Scientist: The target is a lipoprotein from the Pseudomonas syringae group, possibly just one domain of it: MTTQSAPSLPVPFIKGASAKNEVPSNADITLVLPAFTGPTCTQVMLTLISEPEDFNRQINQLVEIMQDKDTVVTVSNLKDGKKIFESSHKAKISGSVDAGNGQWIETPESVTYTFID

The starting binder is an antibody Fv: VH: EVQLQQSGAELVRPGASVKLSCTASGFTFTKYAMHWVKQRPEQGLEWIGRINPKYGITRYAPKFQDKATITADTSSNTAYLQLSSLTSEDTAVYYCTREYRYPFLYLDYWGQGTTLTVSS VL: DIQMTQTTSSLSASLGDRVTISCRASQDVKKFLNWYQQKPDGTVKLLIYYSSSLYSGVPSRFSGSGSGTDYSLTISNLEQEDIATYFCQQSEDPPWTFGGGTKLEIK

Predicted starting complex, target first:
């Protein structure tokens, strides 16, 4: 077998965002990788990263994949008592899934979310 | 094929400034951060800073905040490192390198290095 | 700043040997630990990222392990082309920092 298609990966999203993709900055953030079909994957690194990208404004969370169900994790928007994302900050979420052999495959990126108070 | 081609060796006098270049090919330049790393004999590798070329956003190690200026030109796919007020401590090999996207933040392609010699 | 320490600055081994290079961080780097190979001509290549993930195209005789503050790079079945200096590097918290390097020679 010379090549094999990567699994078709879903777009991760923030649960509870408004219809305008707004996320409360004063609450925990719930990240979701939807259920998907394809070769078995074991873990996903879900990443919420600022737009534009900045070292200090990201949240990484390694999560075991459910695959036949949504993979859901809730993370704090605080680091050392301070908000990571403030009101008006923008972010996207993506995932890196472990497709076996220690190789990581990227999900599509989400829409841009805006944090609000 | 991803390539980072750095400018040639420089011999400069103390007190001068120098601008080193790194031209990228084989990938979309605006989708990856570009980093600069200093290597002195006996000292190993020191991270200078990075630029997000799409937005021009930079970050520097505190040690280099007043020494280095990193810029990028997206029309020529070139990142630059300018070093000011040169001293013998700036004599080193300087690498540019590409950051793979989050979350893992590793440096997957490196230029060949540019030797800077600061001599009176 | 997170200090990265490679206590072995130089080691010699024979072809076919298995060698292990250690790296210690001054604080937990949460597996955001990468390994690089620098050949004598100055060429630098990424080998391992995220403690144990093998970069594409790197031979499987290279492996990484560790968590917290203690990490290692293992080279099995040593080959002549593995003559190089090996650096660990943390990317958990800026400024990014490198270990001092471990120079590997074939005797």
């Amino acid at each position: 077998m010379t090549t094999q298609s990567a699994p078709s990966l879903p777009v991760p999203f923030i649960k509870g965002a408004s219809a305008k993709n707004e996320v409360p900055s004063n609450a925990d953030i719930t990240l979701v990788l939807p259920a998907f079909t394809g070769p078995t994957c074991t873990q996903v690194m879900l990443t919420l990263i600022s737009e534009p990208e900045d070292f200090n404004r990201q949240i990484n969370q390694l999560v075991e994949i459910m695959q036949d169900k949504d993979t859901v994790v809730t993370v704090s928007n605080l680091k050392d008592g301070k908000k990571i994302f403030e009101s008006s900050h923008k972010a996207k979420i993506s995932g890196s899934v472990d497709a076996g052999n220690g190789q990581w495959i990227e999900t599509p990126e989400s829409v841009t979310y805006t944090f609000i108070d | 094929e991803v390539q980072l081609q750095q400018s040639g060796a420089e011999l400069v006098r103390p007190g001068a400034s120098v601008k080193l270049s790194c031209t990228a090919s084989g990938f979309t330049f605006t989708k990856y951060a570009m980093h600069w790393v200093k290597q002195r004999p006996e000292q190993g590798l020191e991270w200078i800073g990075r630029i997000n070329p799409k937005y021009g956003i930079t970050r520097y190690a505190p040690k280099f905040q007043d020494k280095a200026t990193i810029t990028a030109d997206t029309s020529s796919n070139t990142a630059y490192l300018q070093l000011s007020s040169l001293t013998s401590e700036d004599t080193a090999v300087y690498y540019c390198t590409r950051e793979y996207r989050y979350p893992f933040l590793y440096l997957d392609y490196w230029g060949q290095g540019t030797t800077l010699t600061v001599s009176s | 700043d997170i200090q990265m320490t490679q206590t072995t600055s130089s080691l010699s081994a024979s072809l076919g040997d298995r060698v292990t290079i250690s790296c210690r961080a001054s604080q937990d780097v949460k597996k955001f630990l990468n390994w690089y190979q620098q050949k004598p001509d100055g060429t630098v290549k990424l080998l391992i990222y995220y403690s144990s993930s093998l970069y594409s195209g790197v031979p499987s005789r290279f492996s990484g392990s560790g968590s917290g503050t203690d990490y290692s790079l293992t080279i099995s079945n040593l080959e002549q082309e593995d003559i190089a200096t090996y650096f660990c590097q943390q990317s958990e918290d800026p400024p990014w920092t490198f270990g001092g390097g471990t120079k590997l020679e074939i005797k």

Where does it sit?

Colleague: Across strands bearing M45, T47, I49 and W104, and loops bearing E53, F55 and E109. All structures and outcomes here are predictions, with no measurements behind them. Numbering is sequential along each chain. Binder residues carry VH or VL, and the rest are the target's. Each candidate builds on the best design so far, the reference.

Scientist: Is VH K31D a gain or a loss for predicted binding?

Colleague: Seemingly a gain, so it becomes the reference. Neither side chain at this CDR-H1 position steadily touches the target, and VH R101 even loses its salt bridge to E53. The contacts leave the gain unexplained.

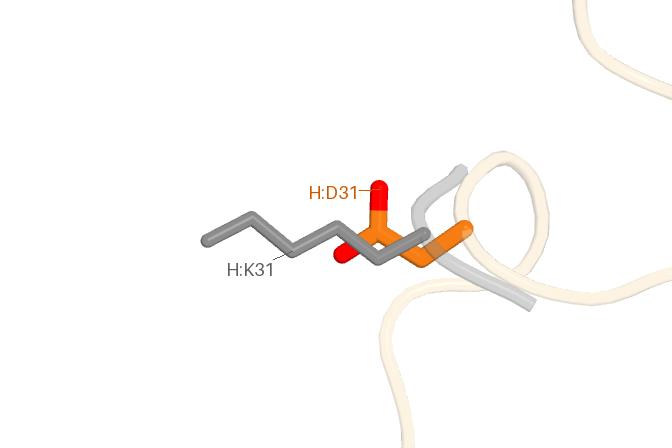
VH K31D, with no target residue near enough to draw; close-ups show old side chains in gray, new ones in orange and target residues in blue. Each close-up shows one of several predicted models, with close polar atoms joined by dashes; the text counts only contacts that most of the models share.

Scientist: How would you label VH N52H/Y55L with VL Y49M?

Colleague: A large predicted loss. In CDR-H2, VH H52 gains a hydrogen bond to E53, but VH L55 only grazes P52, where tyrosine packed. VL M49 similarly loosens from W104. Lost aromatic packing may contribute, though no substitution is isolated.

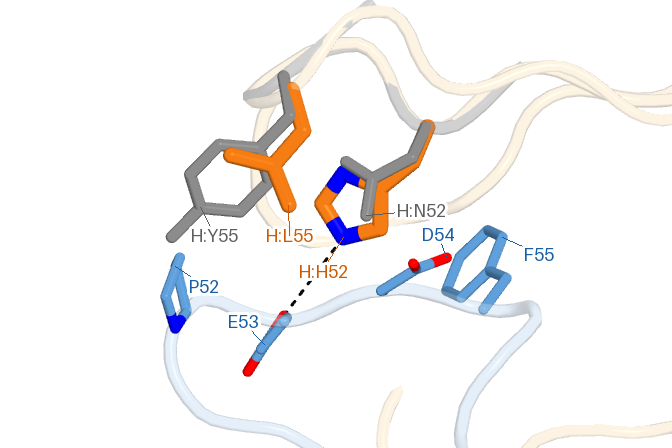
VH Y55L/N52H near P52, E53, D54 and F55, with the old binder laid onto the new pose.

Scientist: How does VH A33L/Y100R/Y102R alter recognition?

Colleague: Modelled recognition improves, and all three carry forward. The pose shifts, and VH L33 packs against F55, which alanine hardly reached. In CDR-H3, VH R102 trades tyrosine's packing on T47 and I49 for a salt bridge to E53 and a hydrogen bond to S94. VH R100 has no steady partner. Positive charge plausibly suits this acidic patch, as leucine suits F55.

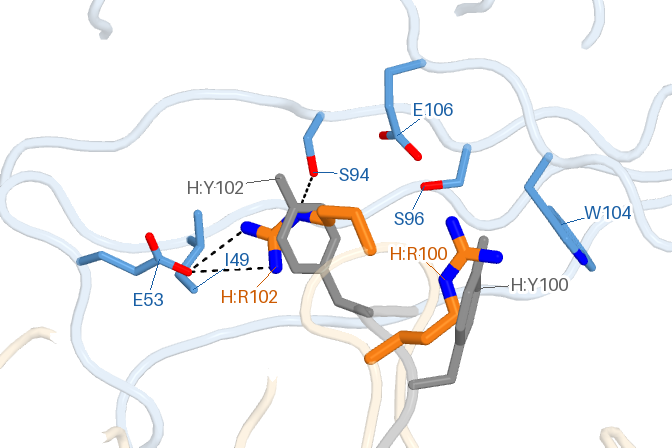
VH Y102R/Y100R near I49, E53, S94 and E106, with the old binder laid onto the new pose.

Scientist: Up, down or flat after VH L33D/R102Y/P103N?

Colleague: Predicted binding is far down, with no reliable placement for the binder. The reference's side chains here met F55, E53 and W104, respectively. Putting a charge beside F55 while removing a salt bridge could be costly, but that is inference.

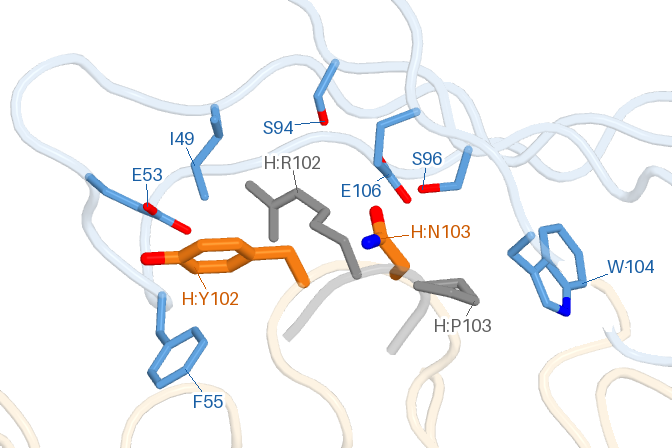
VH R102Y/P103N near E53, S94 and W104, with the candidate laid onto the earlier design's pose.

Scientist: What is the expected outcome of VH P103W?

Colleague: Probably much weaker binding. Proline rested on W104, and tryptophan also reaches M45, T47 and S96. But the pose shifts and VH F104 leaves T47, so the large ring may be displacing its loop.

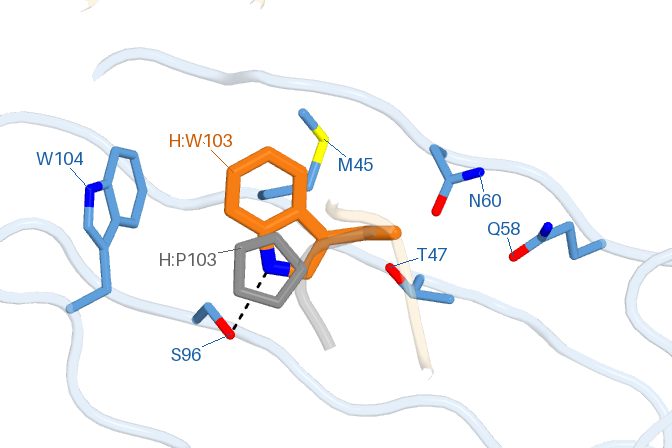
VH P103W near M45, T47, S96 and W104, with the old binder laid onto the new pose.

Scientist: Is VL Y49A a gain or a loss, in your view?

Colleague: A predicted gain, and the new reference. This framework tyrosine packed and hydrogen-bonded with W104, and alanine does neither. Meanwhile VH I57 and VH R59 settle against F55, perhaps because the smaller residue lets the binder seat differently.

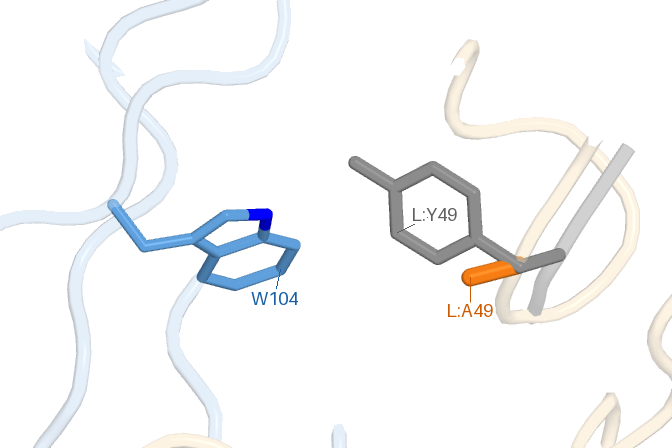
VL Y49A beside the target's W104.

Scientist: What label fits VH P103T/F104S with VL S51A?

Colleague: Neutral in the predictions, so the reference stays. VH T103 and VH S104 give up packing on the strands, while VL position 51 remains out of contact. A new salt bridge from VH R100 to E106 may compensate.

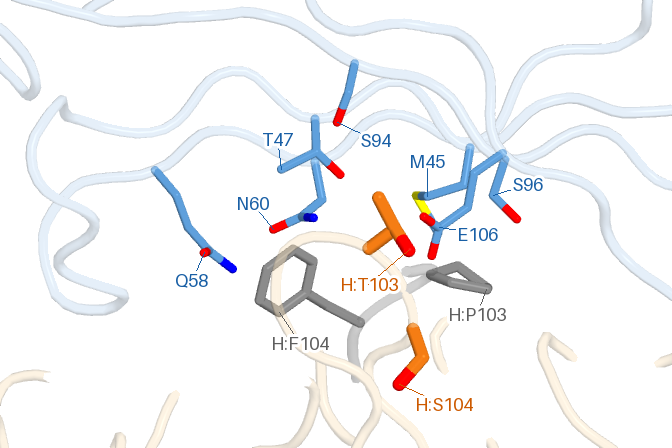
VH P103T/F104S near M45, T47, N60, S96 and E106.

Scientist: What happens to recognition with VH Y55W and VL F32P/S56I?

Colleague: It is predicted to worsen sharply. VH W55 still rests on P52, and VL I56 skims N101 and G102 as serine did. In CDR-L1, however, VL P32 loses phenylalanine's packing on M45, N60 and L62, making it the likeliest cause.

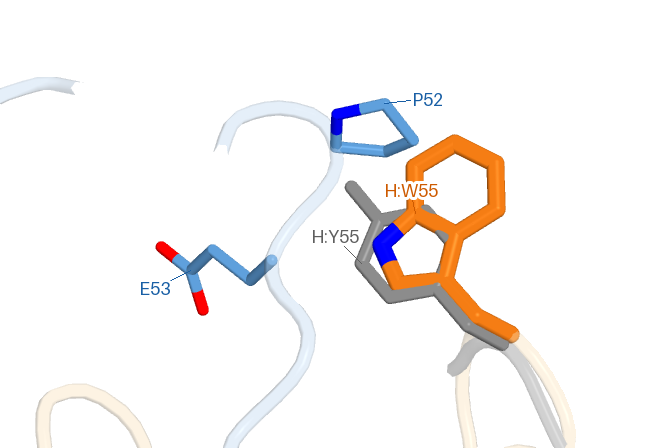
VH Y55W beside P52 and E53.

Scientist: Which way does binding go with VH F104S alone?

Colleague: Flat, as modelled, and it is not kept. Serine gives up the ring's packing on T47 and I49, while VH R100 pairs with E106 and the VH T58 backbone bonds to N56. The ring appears dispensable.

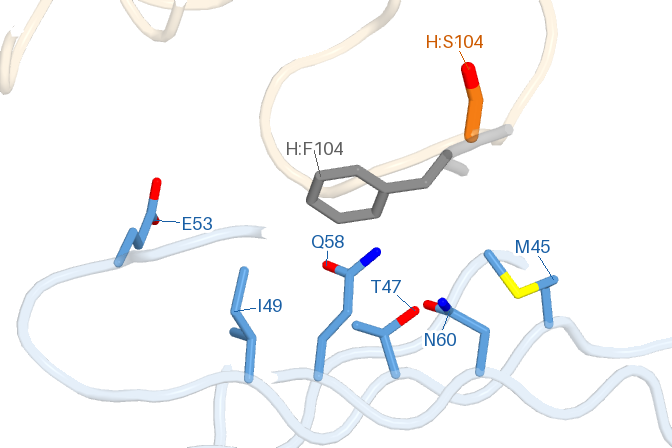
VH F104S near M45, T47 and I49.

Scientist: What do you expect from VH E99N/P103T/F104S?

Colleague: Probably improved binding, and this becomes the reference. VH T103 trades proline's packing for a hydrogen bond to E106, which VH R100 also engages. VH S104 only brushes M45. Neither residue at VH 99 makes steady contact, but removing an acid may suit this acidic surface. The similar candidate with VL S51A instead of VH E99N was neutral, which fits without proving it.

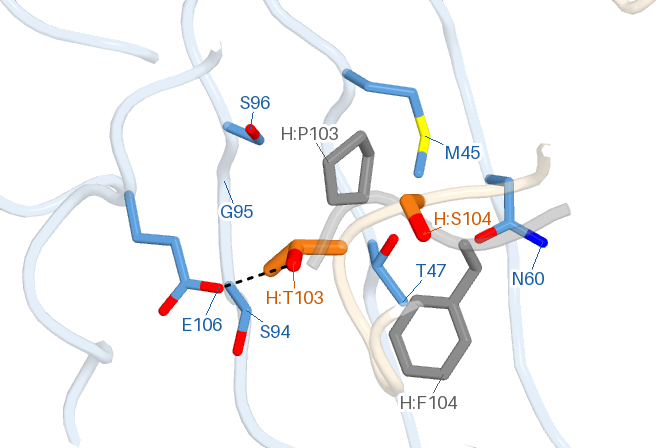
VH P103T/F104S near M45, T47, S96 and E106.

Scientist: Would you call VH Y55S/T103I/S104R a gain or a loss?

Colleague: Seemingly a large loss in predicted binding. VH I103 packs on S96 and E106 but lacks threonine's hydrogen-bonding hydroxyl. VH R104 bonds to the backbone of the target's W104, while VH L105 leaves M45. VH S55 grazes E53 as tyrosine did. Crowding in CDR-H3 is one possible reason.

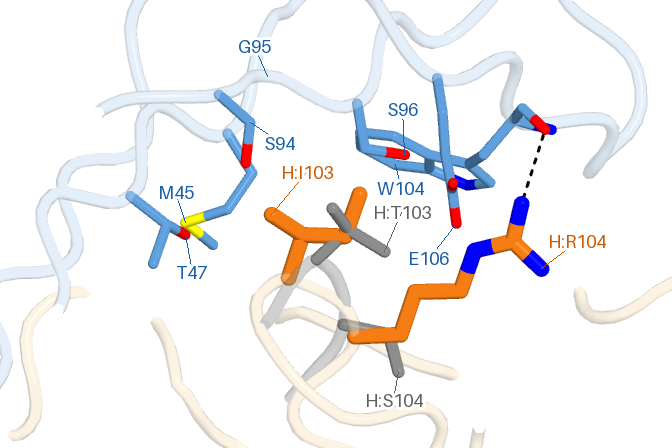
VH T103I/S104R near M45, S96, W104 and E106.

Scientist: Gain, loss or neutral for VH R100D?

Colleague: A large computed loss. Aspartate replaces the salt bridge to E106 with a like charge beside it. VH R102 turns to E106, abandoning E53 and S94. This lone substitution strongly suggests that charge matters here.

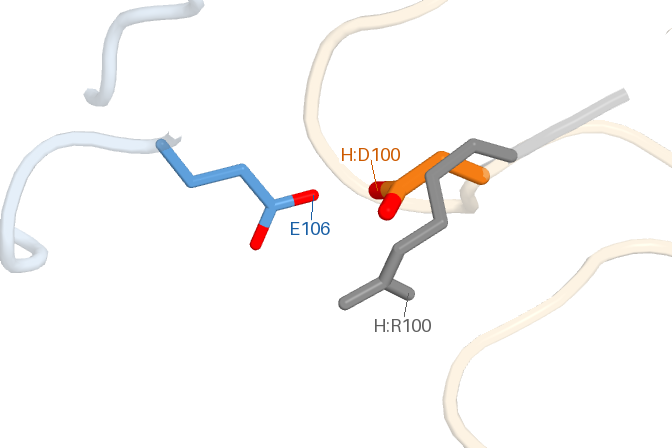
VH R100D beside E106.

Scientist: How do VH L33F/R50Y and VL L54F affect recognition?

Colleague: Predicted recognition worsens. VH F33 extends beyond F55 to I49 and E53, VH Y50 adds a bond to F55's backbone, and VL F54 packs on N101 and G102. Yet VH N52 and VH I57 leave F55, so the added rings may displace useful neighbours.

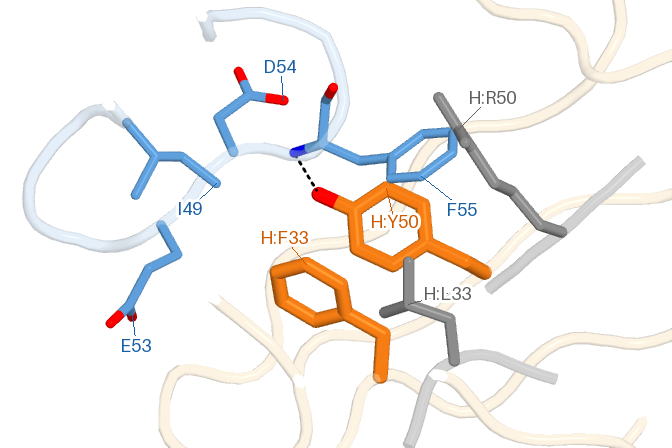
VH L33F/R50Y near I49, E53, D54 and F55.

Scientist: Is binding up, down or flat with VL S56A?

Colleague: Predicted flat, so serine stays. In CDR-L2, alanine rests against G102 and Q103, where serine only skimmed G102. That small contact apparently adds little.

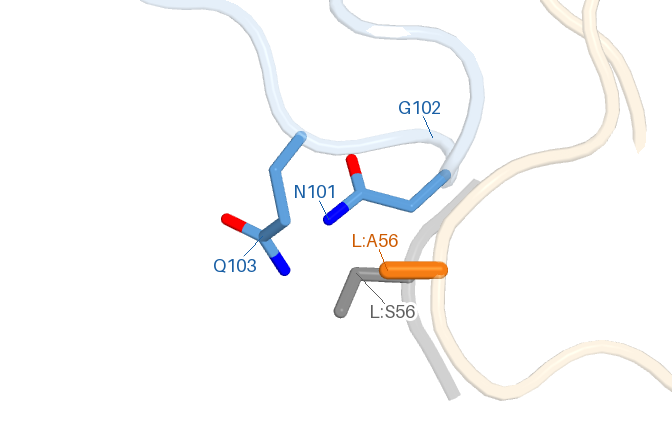
VL S56A near N101, G102 and Q103.

Scientist: What outcome is expected for VH Y55H/T58D with VL D93Y?

Colleague: Probably greatly diminished binding. In CDR-L3, VL Y93 merely packs on K79, where aspartate formed a salt bridge. VH D58 loses the backbone bond to N56, VH H55 makes no steady contact, and VH I57 leaves F55. Any of these could contribute.

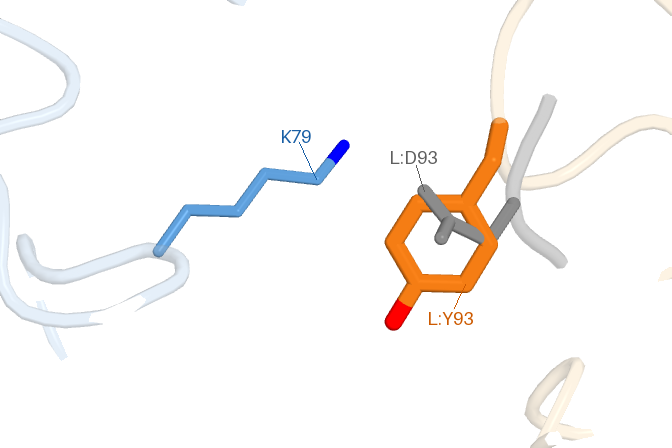
VL D93Y beside K79.

Scientist: Is VH R100K/R102E with VL F32S a gain or a loss?

Colleague: A large predicted loss. VH K100 scarcely reaches E106. VH E102 keeps packing on I49 but forfeits arginine's salt bridges to E53 and E109. VL S32 loses most of the ring's packing around M45 and L62. Both charge pairing and hydrophobic cover suffer, so the cause is probably shared.

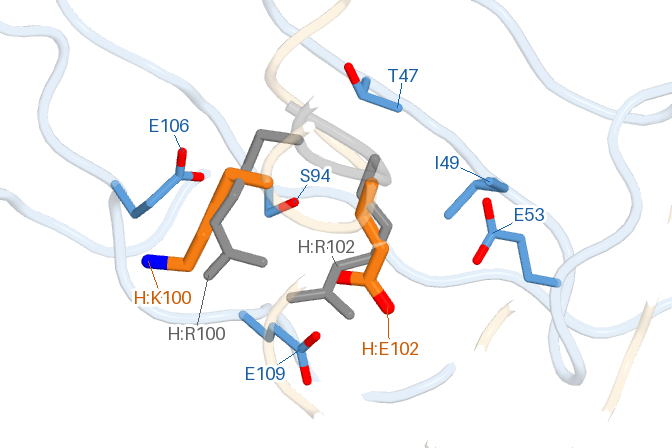
VH R102E/R100K near I49, E53, E106 and E109.

Scientist: How would you label VL Y50H?

Colleague: Neutral for predicted binding, and not kept. Histidine retains tyrosine's packing on L62 and W104, loses M45, and gains a backbone hydrogen bond with Q43. Either ring seems adequate.

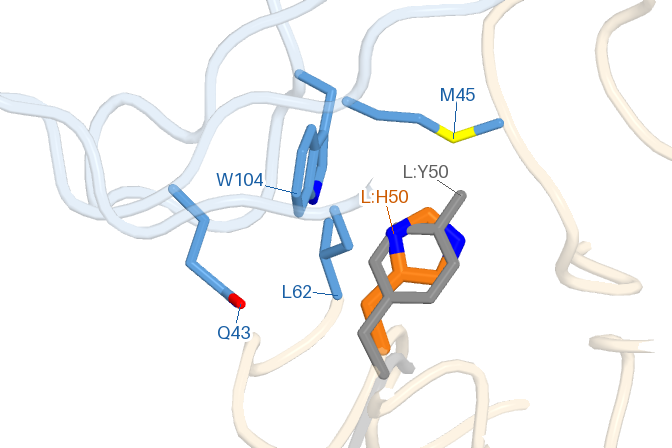
VL Y50H near Q43, M45, L62 and W104.

Scientist: Which design is best overall?

Colleague: The one carrying VH K31D/A33L/E99N/Y100R/Y102R/P103T/F104S and VL Y49A. Its modelled interface is confident, and it is predicted to bind far better than the start: VH: EVQLQQSGAELVRPGASVKLSCTASGFTFTDYLMHWVKQRPEQGLEWIGRINPKYGITRYAPKFQDKATITADTSSNTAYLQLSSLTSEDTAVYYCTRNRRRTSLYLDYWGQGTTLTVSS VL: DIQMTQTTSSLSASLGDRVTISCRASQDVKKFLNWYQQKPDGTVKLLIAYSSSLYSGVPSRFSGSGSGTDYSLTISNLEQEDIATYFCQQSEDPPWTFGGGTKLEIK

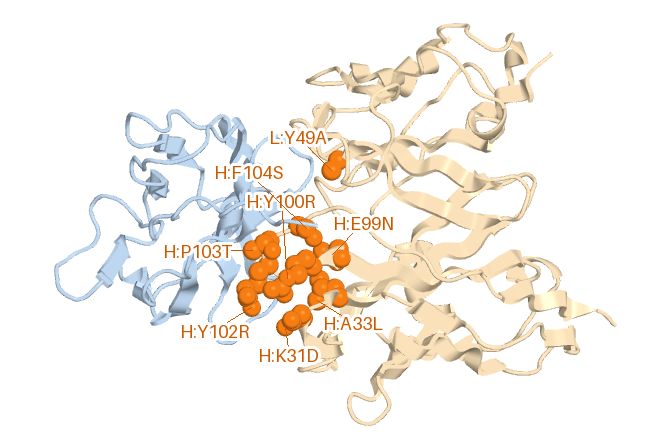
The whole final complex, with the target pale blue, the binder pale orange and side chains that differ from the start as orange spheres.

Scientist: What does this target want from a binder?

Colleague: The predictions favor arginines at VH 100, 101 and 102 facing E53, E106 and E109, with a small hydrogen-bonding residue at VH 103. F55 suits leucine at VH 33, supported by VH R50, VH N52, VH I57 and VH R59. The patch of M45, L62 and W104 suits rings at VL 32 and VL 50, with VH L105 alongside and a small residue at VL 49. K79 pairs with an acid at VL 93.

The clearest things to avoid are an acid at VH 100 and tryptophan at VH 103. Combined substitutions also caution against an acid at VH 102, extra rings around F55 and removing VL F32's ring. Added contacts alone do not ensure better predicted binding.